# Mutational analysis of a nanobody against a thioredoxin domain-containing protein

The target was a thioredoxin domain-containing protein from Nocardioidaceae.

Target sequence: MSRPGLRGAFLTALLVASLTACTSDDGGGFDVRPPDVQVDTPELRRVKARIGMEDCEPGTGQPVEGGLPELTLPCLGGGPEVELSSLRGPLVINLWQAFCEPCRDEMPVLEEFHQQYADRVRIVGVDFNDVNPEGAMALAEETGATYPSVADPGGELMGESTFAVARRGLPAFVFVDADGVVVGQDSGGVESMDELKGLVAEHLGVDL

Starting nanobody, numbered sequentially: EVQLVESGGGLVQAGGSLRLSCVASGIPLGDYFMAWYRQPPGNERDWVATIIYGNTFYADSVKGRFTVSRDNAKNTLYLQMNSLEPEDTATYYCWDDYRRIWGQGTLVTVSS

A model of the two together, with the target as the first chain:
């Protein structure tokens, strides 16, 4: 009794250990050490109210294949948190941060787009890899950006394939269709409304 | 004064190797988002590799041949370039994404 069962149990344990080796997915995952950064303070709320930056709108969808990651991010300057996988397009996600000069140059174009086309295509900003939320709000105020932003101070999105463009730096775009699928990524920013509308048509199939 | 200074560029035969260094002065290098870019003659800067915390990412054209690393004790970012090809000829720059600063660049020429 004890001899055959013991040998069979070891073989079964080795198969389980092989499946535990498949947990090397943990070793393949993105290693993030999140900073202790407050993105919702009384001062940030005052600046947000002063510039009229919109609160983040939580989505209601479920995770989809090829969609946005299951990651909950705080709203920059306060407001509802956002589970990214719940969002649905047509959606332009713009990655930016406080110390991004090209982001400063393009943000007025994004705001003009938001004012004209938000009922057709939404913009959601991501204050990405940024430990300076006060500087981020100052940039939003300077550029007049009123579209909502979530905050990712630890750069957690860099580990996601649907945000691979972030690995090249900022500014960056991620495009999400009405079904919640990530359909495009672009880097390098935009210089004009025509250029932004061109990217929207290319990735989302929406002619504005 | 915060500066990034690249070195280790030069002329190398195809199939050879070089190790580039980027030394930060005035601030600790830390765990922040650092990258290598390259600018081929007459072209725009292209992304090469990124390191953030302990994670590394590479452009498809260099994956398997190039390795980015850093040594915080020496305040230095490295790019190990192996199996070099003539199309790797470029000026190589390091980039600090958090502080938004470039180094001055170091020229790599790969002869056939």
């Amino acid at each position: 009794m004890s001899r055959p069962g013991l040998r069979g149990a070891f073989l079964t344990a080795l198969l389980v250990a092989s499946l535990t080796a498949c947990t090397s997915d943990d070793g393949g995952g993105f290693d993030v050490r999140p900073p202790d950064v407050q993105v919702d303070t009384p001062e940030l709320r005052r600046v947000k109210a002063r510039i009229g930056m919109e609160d983040c709108e939580p989505g209601t969808g479920q995770p989809v294949e090829g969609g946005l990651p299951e990651l909950t991010l705080p709203c920059l300057g306060g407001g509802p948190e956002v589970e990214l996988s719940s969002l649905r397009g047509p959606l332009v996600i713009n990655l930016w941060q406080a110390f991004c000069e090209p982001c400063r140059d393009e943000m007025p174009v994004l705001e003009e787009f938001h004012q004209q086309y938000a009922d057709r295509v939404r913009i959601v900003g991501v204050d990405f890899n940024d430990v300076n939320p006060e500087g981020a709000m100052a940039l939003a105020e300077e550029t007049g950006a009123t579209y909502p932003s979530v905050a990712d101070p630890g750069g957690e999105l860099m580990g996601e394939s649907t945000f691979a463009v972030a690995r090249r730096g900022l500014p960056a775009f991620v495009f999400v269709d009405a079904d919640g699928v990530v359909v495009g990524q672009d880097s390098g920013g935009v210089e004009s409304m025509d250029e932004l509308k061109g990217l929207v048509a290319e990735h989302l199939g929406v002619d504005l | 004064e915060v500066q990034l200074v690249e070195s280790g560029g030069g002329l190398v035969q195809a199939g050879g190797s070089l190790r580039l260094s980027c030394v930060a002065s005035g601030i600790p290098l830390g765990d922040y988002f650092m990258a290598w870019y390259r600018q081929p003659p007459g072209n725009e800067r292209d992304w090469v590799a990124t390191i953030i915390y302990g994670n590394t990412f590479y452009a498809d054209s260099v994956k398997g041949r190039f390795t980015v690393s850093r040594d915080n004790a020496k305040n230095t970012l490295y790019l190990q370039m192996n199996s070099l090809e003539p199309e790797d000829t470029a000026t190589y720059y390091c980039w600090d994404d958090y502080r938004r600063i470039w180094g001055q660049g170091t020229l790599v020429t790969v002869s056939s």

All structures and outcomes below were computational predictions, and none was tested experimentally.

## Round 1: Y53→Q and D97→M

Y53→Q with D97→M made predicted binding much weaker. In the starting template, CDR2 residue Y53 lay against target V32 and R33 and hydrogen-bonded to the R33 backbone, while D97 in CDR3 grazed target Q97 and N129. The variant could not be placed reliably, so neither mutation could be blamed individually. Both were discarded.

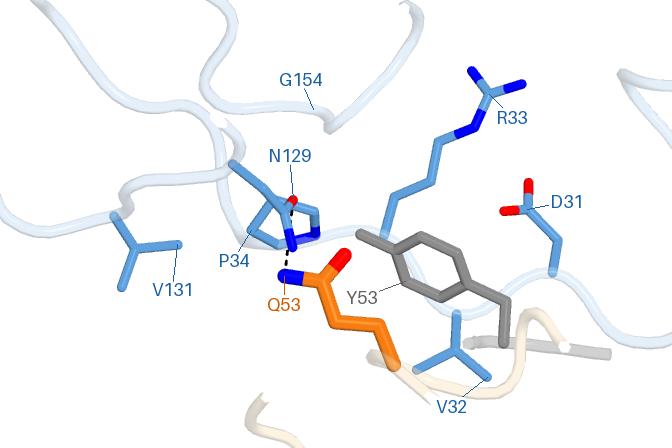
Y53→Q near target V32 and R33, with the old side chain in gray, the new one in orange and target residues in blue. Throughout, dashed lines are the polar contacts of just the one model drawn; only those that persist from model to model count as bonds in the text.

## Round 2: F33→Y and R100→E

F33→Y and R100→E on the binder left modelled binding about level with the template. F33 in CDR1 had touched target M158. In an altered pose, Y33 also reached target R167 through L170 and hydrogen-bonded to the A166 backbone. In CDR3, E100 lost the arginine's contacts with target F99 and C100. Gain and loss may have cancelled, and the template was retained.

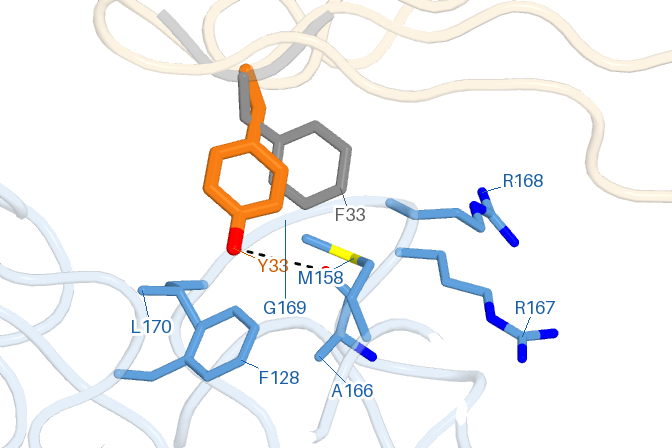
F33→Y near target M158 and A166 through L170, with the old binder superposed on the new pose.

## Round 3: M34→L and N55→Y

M34→L with N55→Y amounted to a predicted loss for binding. M34 in CDR1 had no stable target contact, whereas N55 in CDR2 rested on target F30 and D31 and hydrogen-bonded to the latter's backbone. Without a dependable pose, the loss went unexplained, and neither mutation was kept.

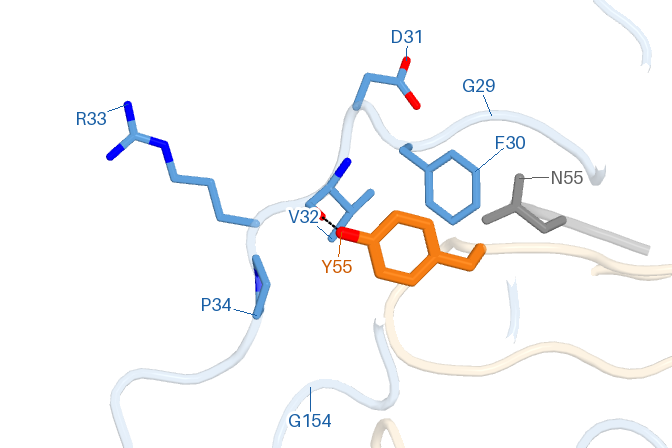
N55→Y beside the target loop from G29 to P34.

## Round 4: D97→L and Y98→R

The variant carrying D97→L and Y98→R showed a loss in computed affinity and was dropped. In CDR3, Y98 had covered target V131, and D97 had brushed target Q97 and N129. The new contacts were uncertain, but a charge beside valine and a hydrocarbon beside two amides were plausible mismatches.

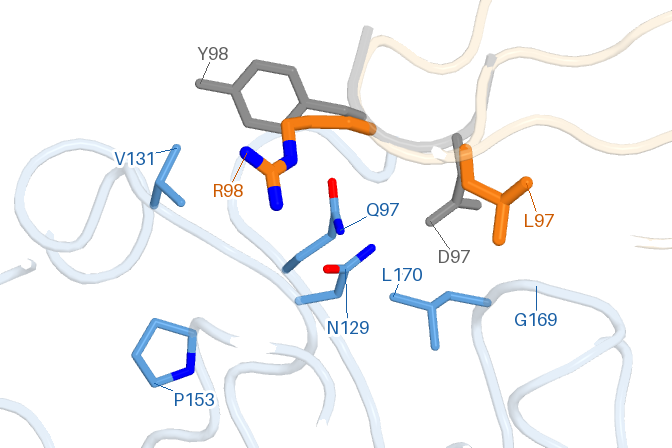
D97→L and Y98→R, superposed on the template pose, near target Q97, N129 and V131.

## Round 5: Y53→W and F57→L

Y53→W with F57→L weakened predicted binding, and the template stood. F57 in CDR2 had bridged target F30, M158 and R167. No trustworthy pose emerged, although leucine may have covered that patch less fully, or tryptophan may have crowded target V32 and R33.

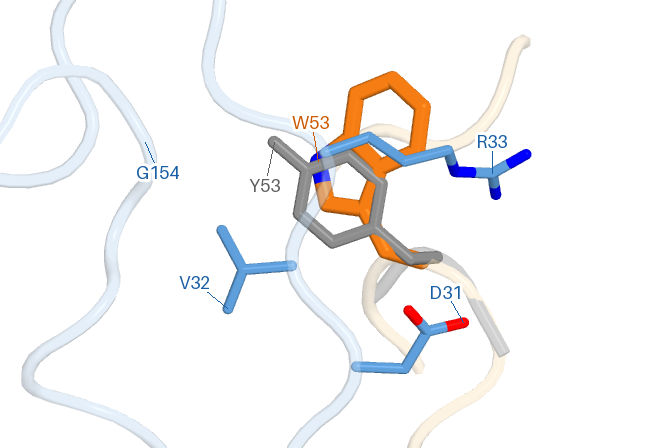
Y53→W, superposed on the template pose, near target V32 and R33.

## Round 6: D31→S and Y53→N

With D31→S and Y53→N on the binder, modelled binding fell below that of the template. Serine removed the CDR1 charge that paired with target R33, and asparagine offered less surface than tyrosine to target V32 and R33. Both may have loosened the hold on this loop, though the pose was uncertain. Neither was retained.

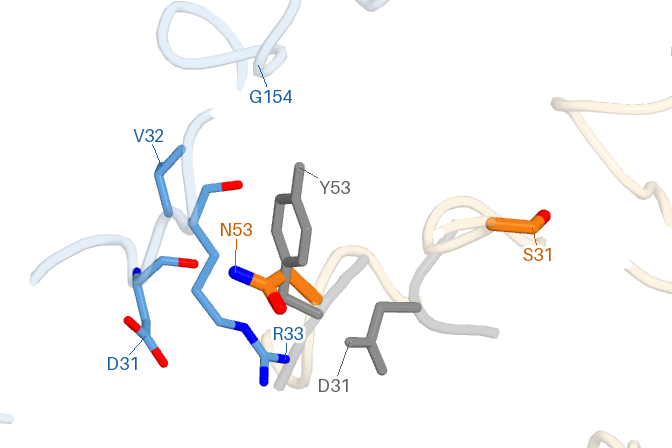
D31→S and Y53→N, superposed on the template pose, beside target V32 and R33.

## Round 7: F33→W and R100→N

F33→W with R100→N represented a predicted gain for binding, and the variant became the template. W33 kept the contact with target M158 and added F128, G169 and L170. N100 only skimmed target F99, giving up arginine's packing and backbone hydrogen bond, while binder Y53 gained a hydrogen bond to the target G154 backbone. The larger indole probably filled a mostly hydrophobic patch better, although the two mutations were not separated.

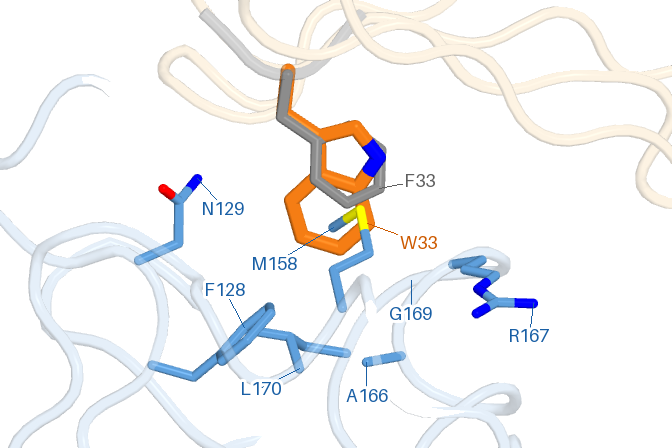
F33→W among target F128, M158, G169 and L170.

## Round 8: D31→G and Y53→R

The D31→G, Y53→R variant showed a large loss in computed affinity and was rejected. Binder D31 had no persistent contact in this template, while Y53 engaged target V32, R33 and G154. The variant's placement was unresolved. Adding a positive charge and removing a negative one near target R33 may have caused repulsion.

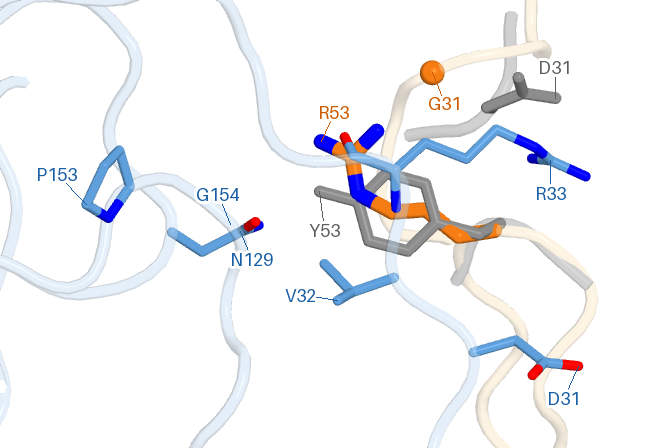
D31→G and Y53→R, superposed on the template pose, near target V32, R33 and G154.

## Round 9: F57→T and Y98→I

F57→T with Y98→I made predicted binding far weaker, and neither was kept. The mutations removed two aromatic rings, one against target F30, M158 and R167 and the other against target V131. The smaller, β-branched replacements may have fallen short of those surfaces, but no reliable pose was available to show this.

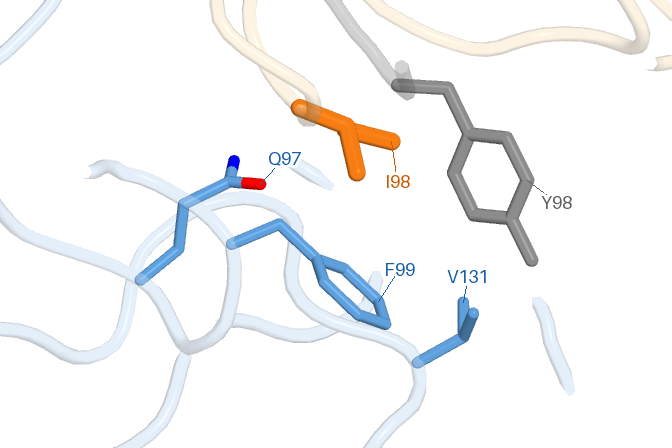
Y98→I near target Q97, F99 and V131.

## Round 10: N100→H

N100→H on the binder raised modelled binding far above that of the template and was carried forward. Where asparagine had scarcely reached target F99, histidine packed against it and hydrogen-bonded to its backbone. As the sole mutation, it accounted for the gain, probably because imidazole combines a flat packing face with hydrogen-bonding nitrogens.

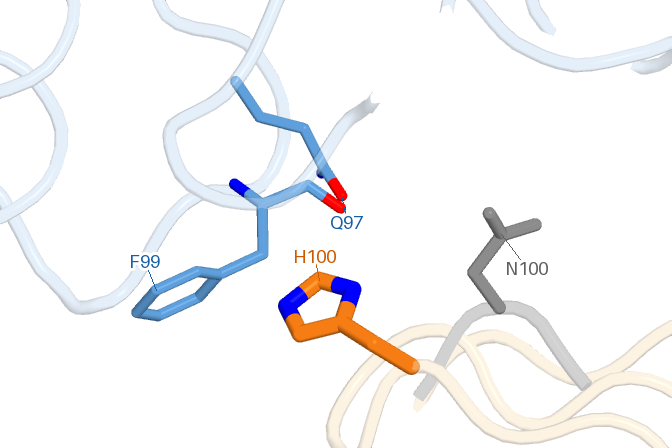
N100→H beside target Q97 and F99.

## Round 11: W33→F and T50→H

W33→F with T50→H amounted to a large predicted loss for binding, leaving the template unchanged. W33 had spanned target F128, N129, M158, G169 and L170, and T50 in CDR2 had hydrogen-bonded to the target R167 backbone. The variant had no credible pose. A smaller ring at 33, crowding at 50, or both could have been responsible.

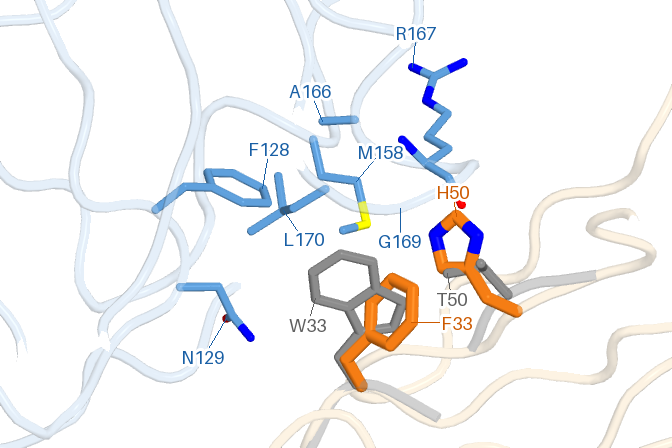
W33→F and T50→H, superposed on the template pose, near target F128, M158, R167 and L170.

## Round 12: Y53→Q and N55→Y

The variant combining Y53→Q and N55→Y gained computed affinity and became the template. Q53 still lay against target V32 and R33 but lost contact with target D31, and its hydrogen bond went to the R33 backbone instead of G154. Y55 preserved asparagine's contacts with target F30 and D31, adding packing against V32 and a hydrogen bond to the G29 backbone.

Fuller coverage of this loop probably helped. Each mutation had appeared in a losing pair (rounds 1 and 3), so the partner mutation or the template evidently mattered.

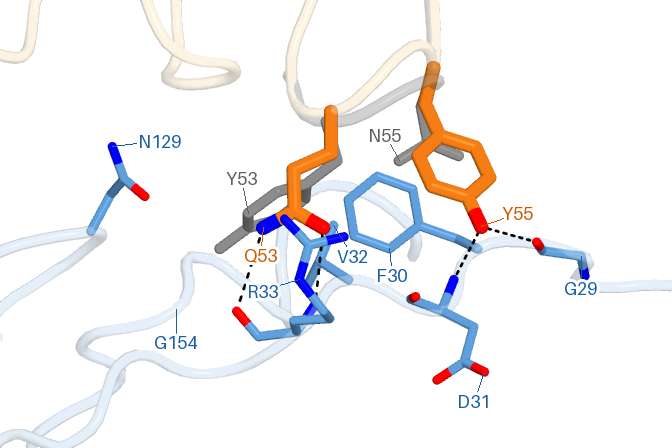
Y53→Q and N55→Y along target G29 through R33.

## Round 13: F57→K and Y98→R

F57→K with Y98→R sharply weakened predicted binding, and both were discarded. Flexible cations replaced the rings that had met target F30, M158 and R167 (position 57) and V131 (position 98). The new contacts could not be assigned, but lost hydrophobic packing would also fit the uncharged replacements of round 9.

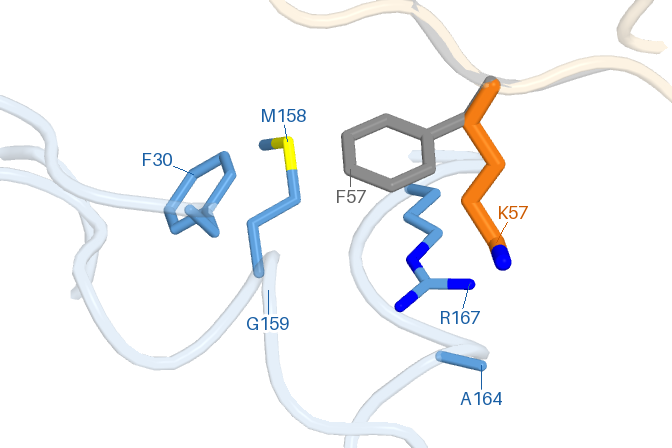
F57→K, superposed on the template pose, near target F30, M158 and R167.

## Round 14: D31→S

D31→S on the binder put modelled binding far below that of the template and was not adopted. In this template, binder D31 again formed a salt bridge with target R33, which neutral serine could not replace. This mutation alone left the pose uncertain, suggesting that the charge pair helped anchor the loop.

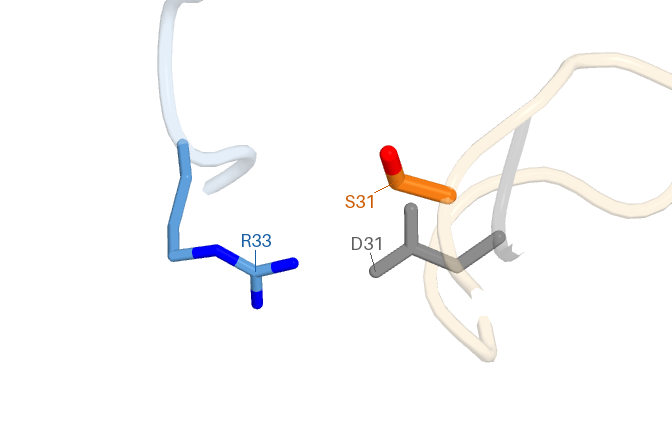
D31→S, superposed on the template pose, beside target R33.

## Round 15: Y98→N

Y98→N represented a large predicted loss for binding, so tyrosine was retained. Its ring had rested on target V131, whereas asparagine lost that contact and made only a glancing one with target N129. A short, polar side chain apparently could not substitute for the nonpolar packing.

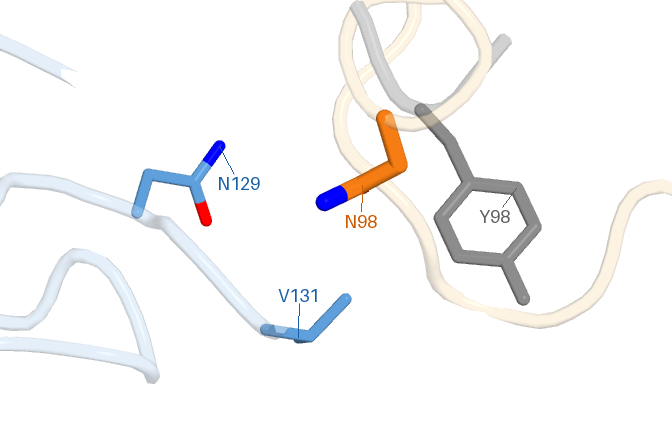
Y98→N near target N129 and V131.

## Round 16: I52→M and Y55→F

The I52→M, Y55→F variant showed a large loss in computed affinity and was set aside. I52 in CDR2 had contacted target F30, and Y55 had hydrogen-bonded to the backbones of target G29 and D31. Removal of the tyrosine hydroxyl or the flexibility of methionine may have been costly, but no dependable pose distinguished them.

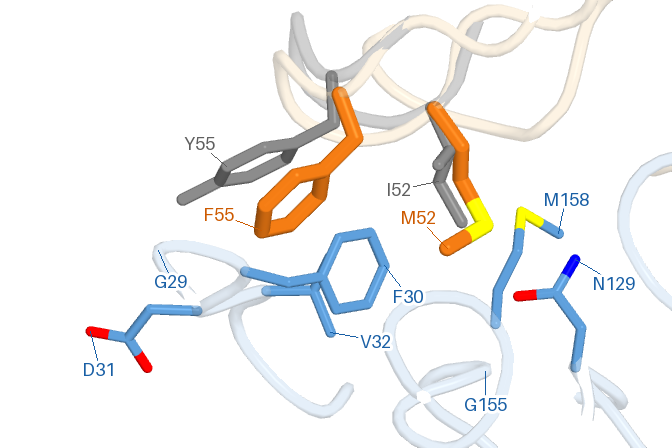
I52→M and Y55→F, superposed on the template pose, near target G29, F30 and D31.

## Final design

The best design was that of round 12, with far stronger predicted binding than the start and a confidently modelled interface. It carried F33→W, Y53→Q, N55→Y and R100→H, the last by way of asparagine.

Final sequence: EVQLVESGGGLVQAGGSLRLSCVASGIPLGDYWMAWYRQPPGNERDWVATIIQGYTFYADSVKGRFTVSRDNAKNTLYLQMNSLEPEDTATYYCWDDYRHIWGQGTLVTVSS

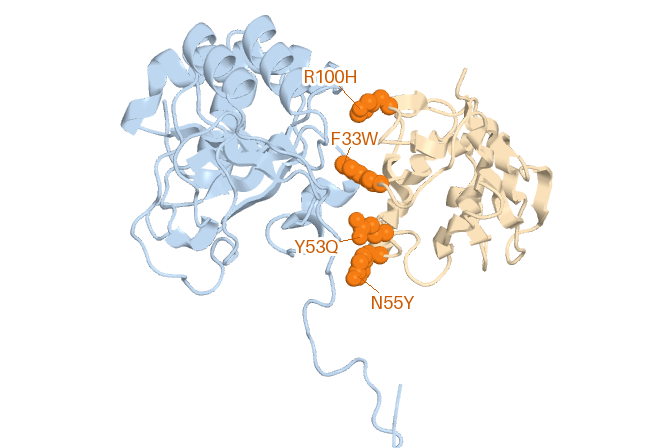
The final complex, with the target in pale blue, the binder in pale orange and side chains that differ from the start as orange spheres.

## Binder features favored by the predictions

The predictions favored rings on the target's hydrophobic patches: binder W33 against F128 and M158, F57 against F30 and M158, Y98 against V131, and H100 against F99. Single mutations supported Y98 and H100, whereas the evidence for W33 and F57 came from pairs.

Along the target loop from G29 to R33, they favored an acidic residue at binder position 31, a hydrophobic one at 52, and residues combining packing with backbone hydrogen bonds, such as Q53 and Y55. Binder D97 hydrogen-bonded to target Q97 and N129, while binder T50 and the unmutated framework residues Y37 and W47 held the target backbone at R167 and R168.

The clearest changes to avoid were removing the binder's charge at 31 and replacing the rings at 98 or 100 with a short amide. Paired mutations also argued, less directly, against nonaromatic residues at 57, hydrophobic residues at 97 and arginine at 53.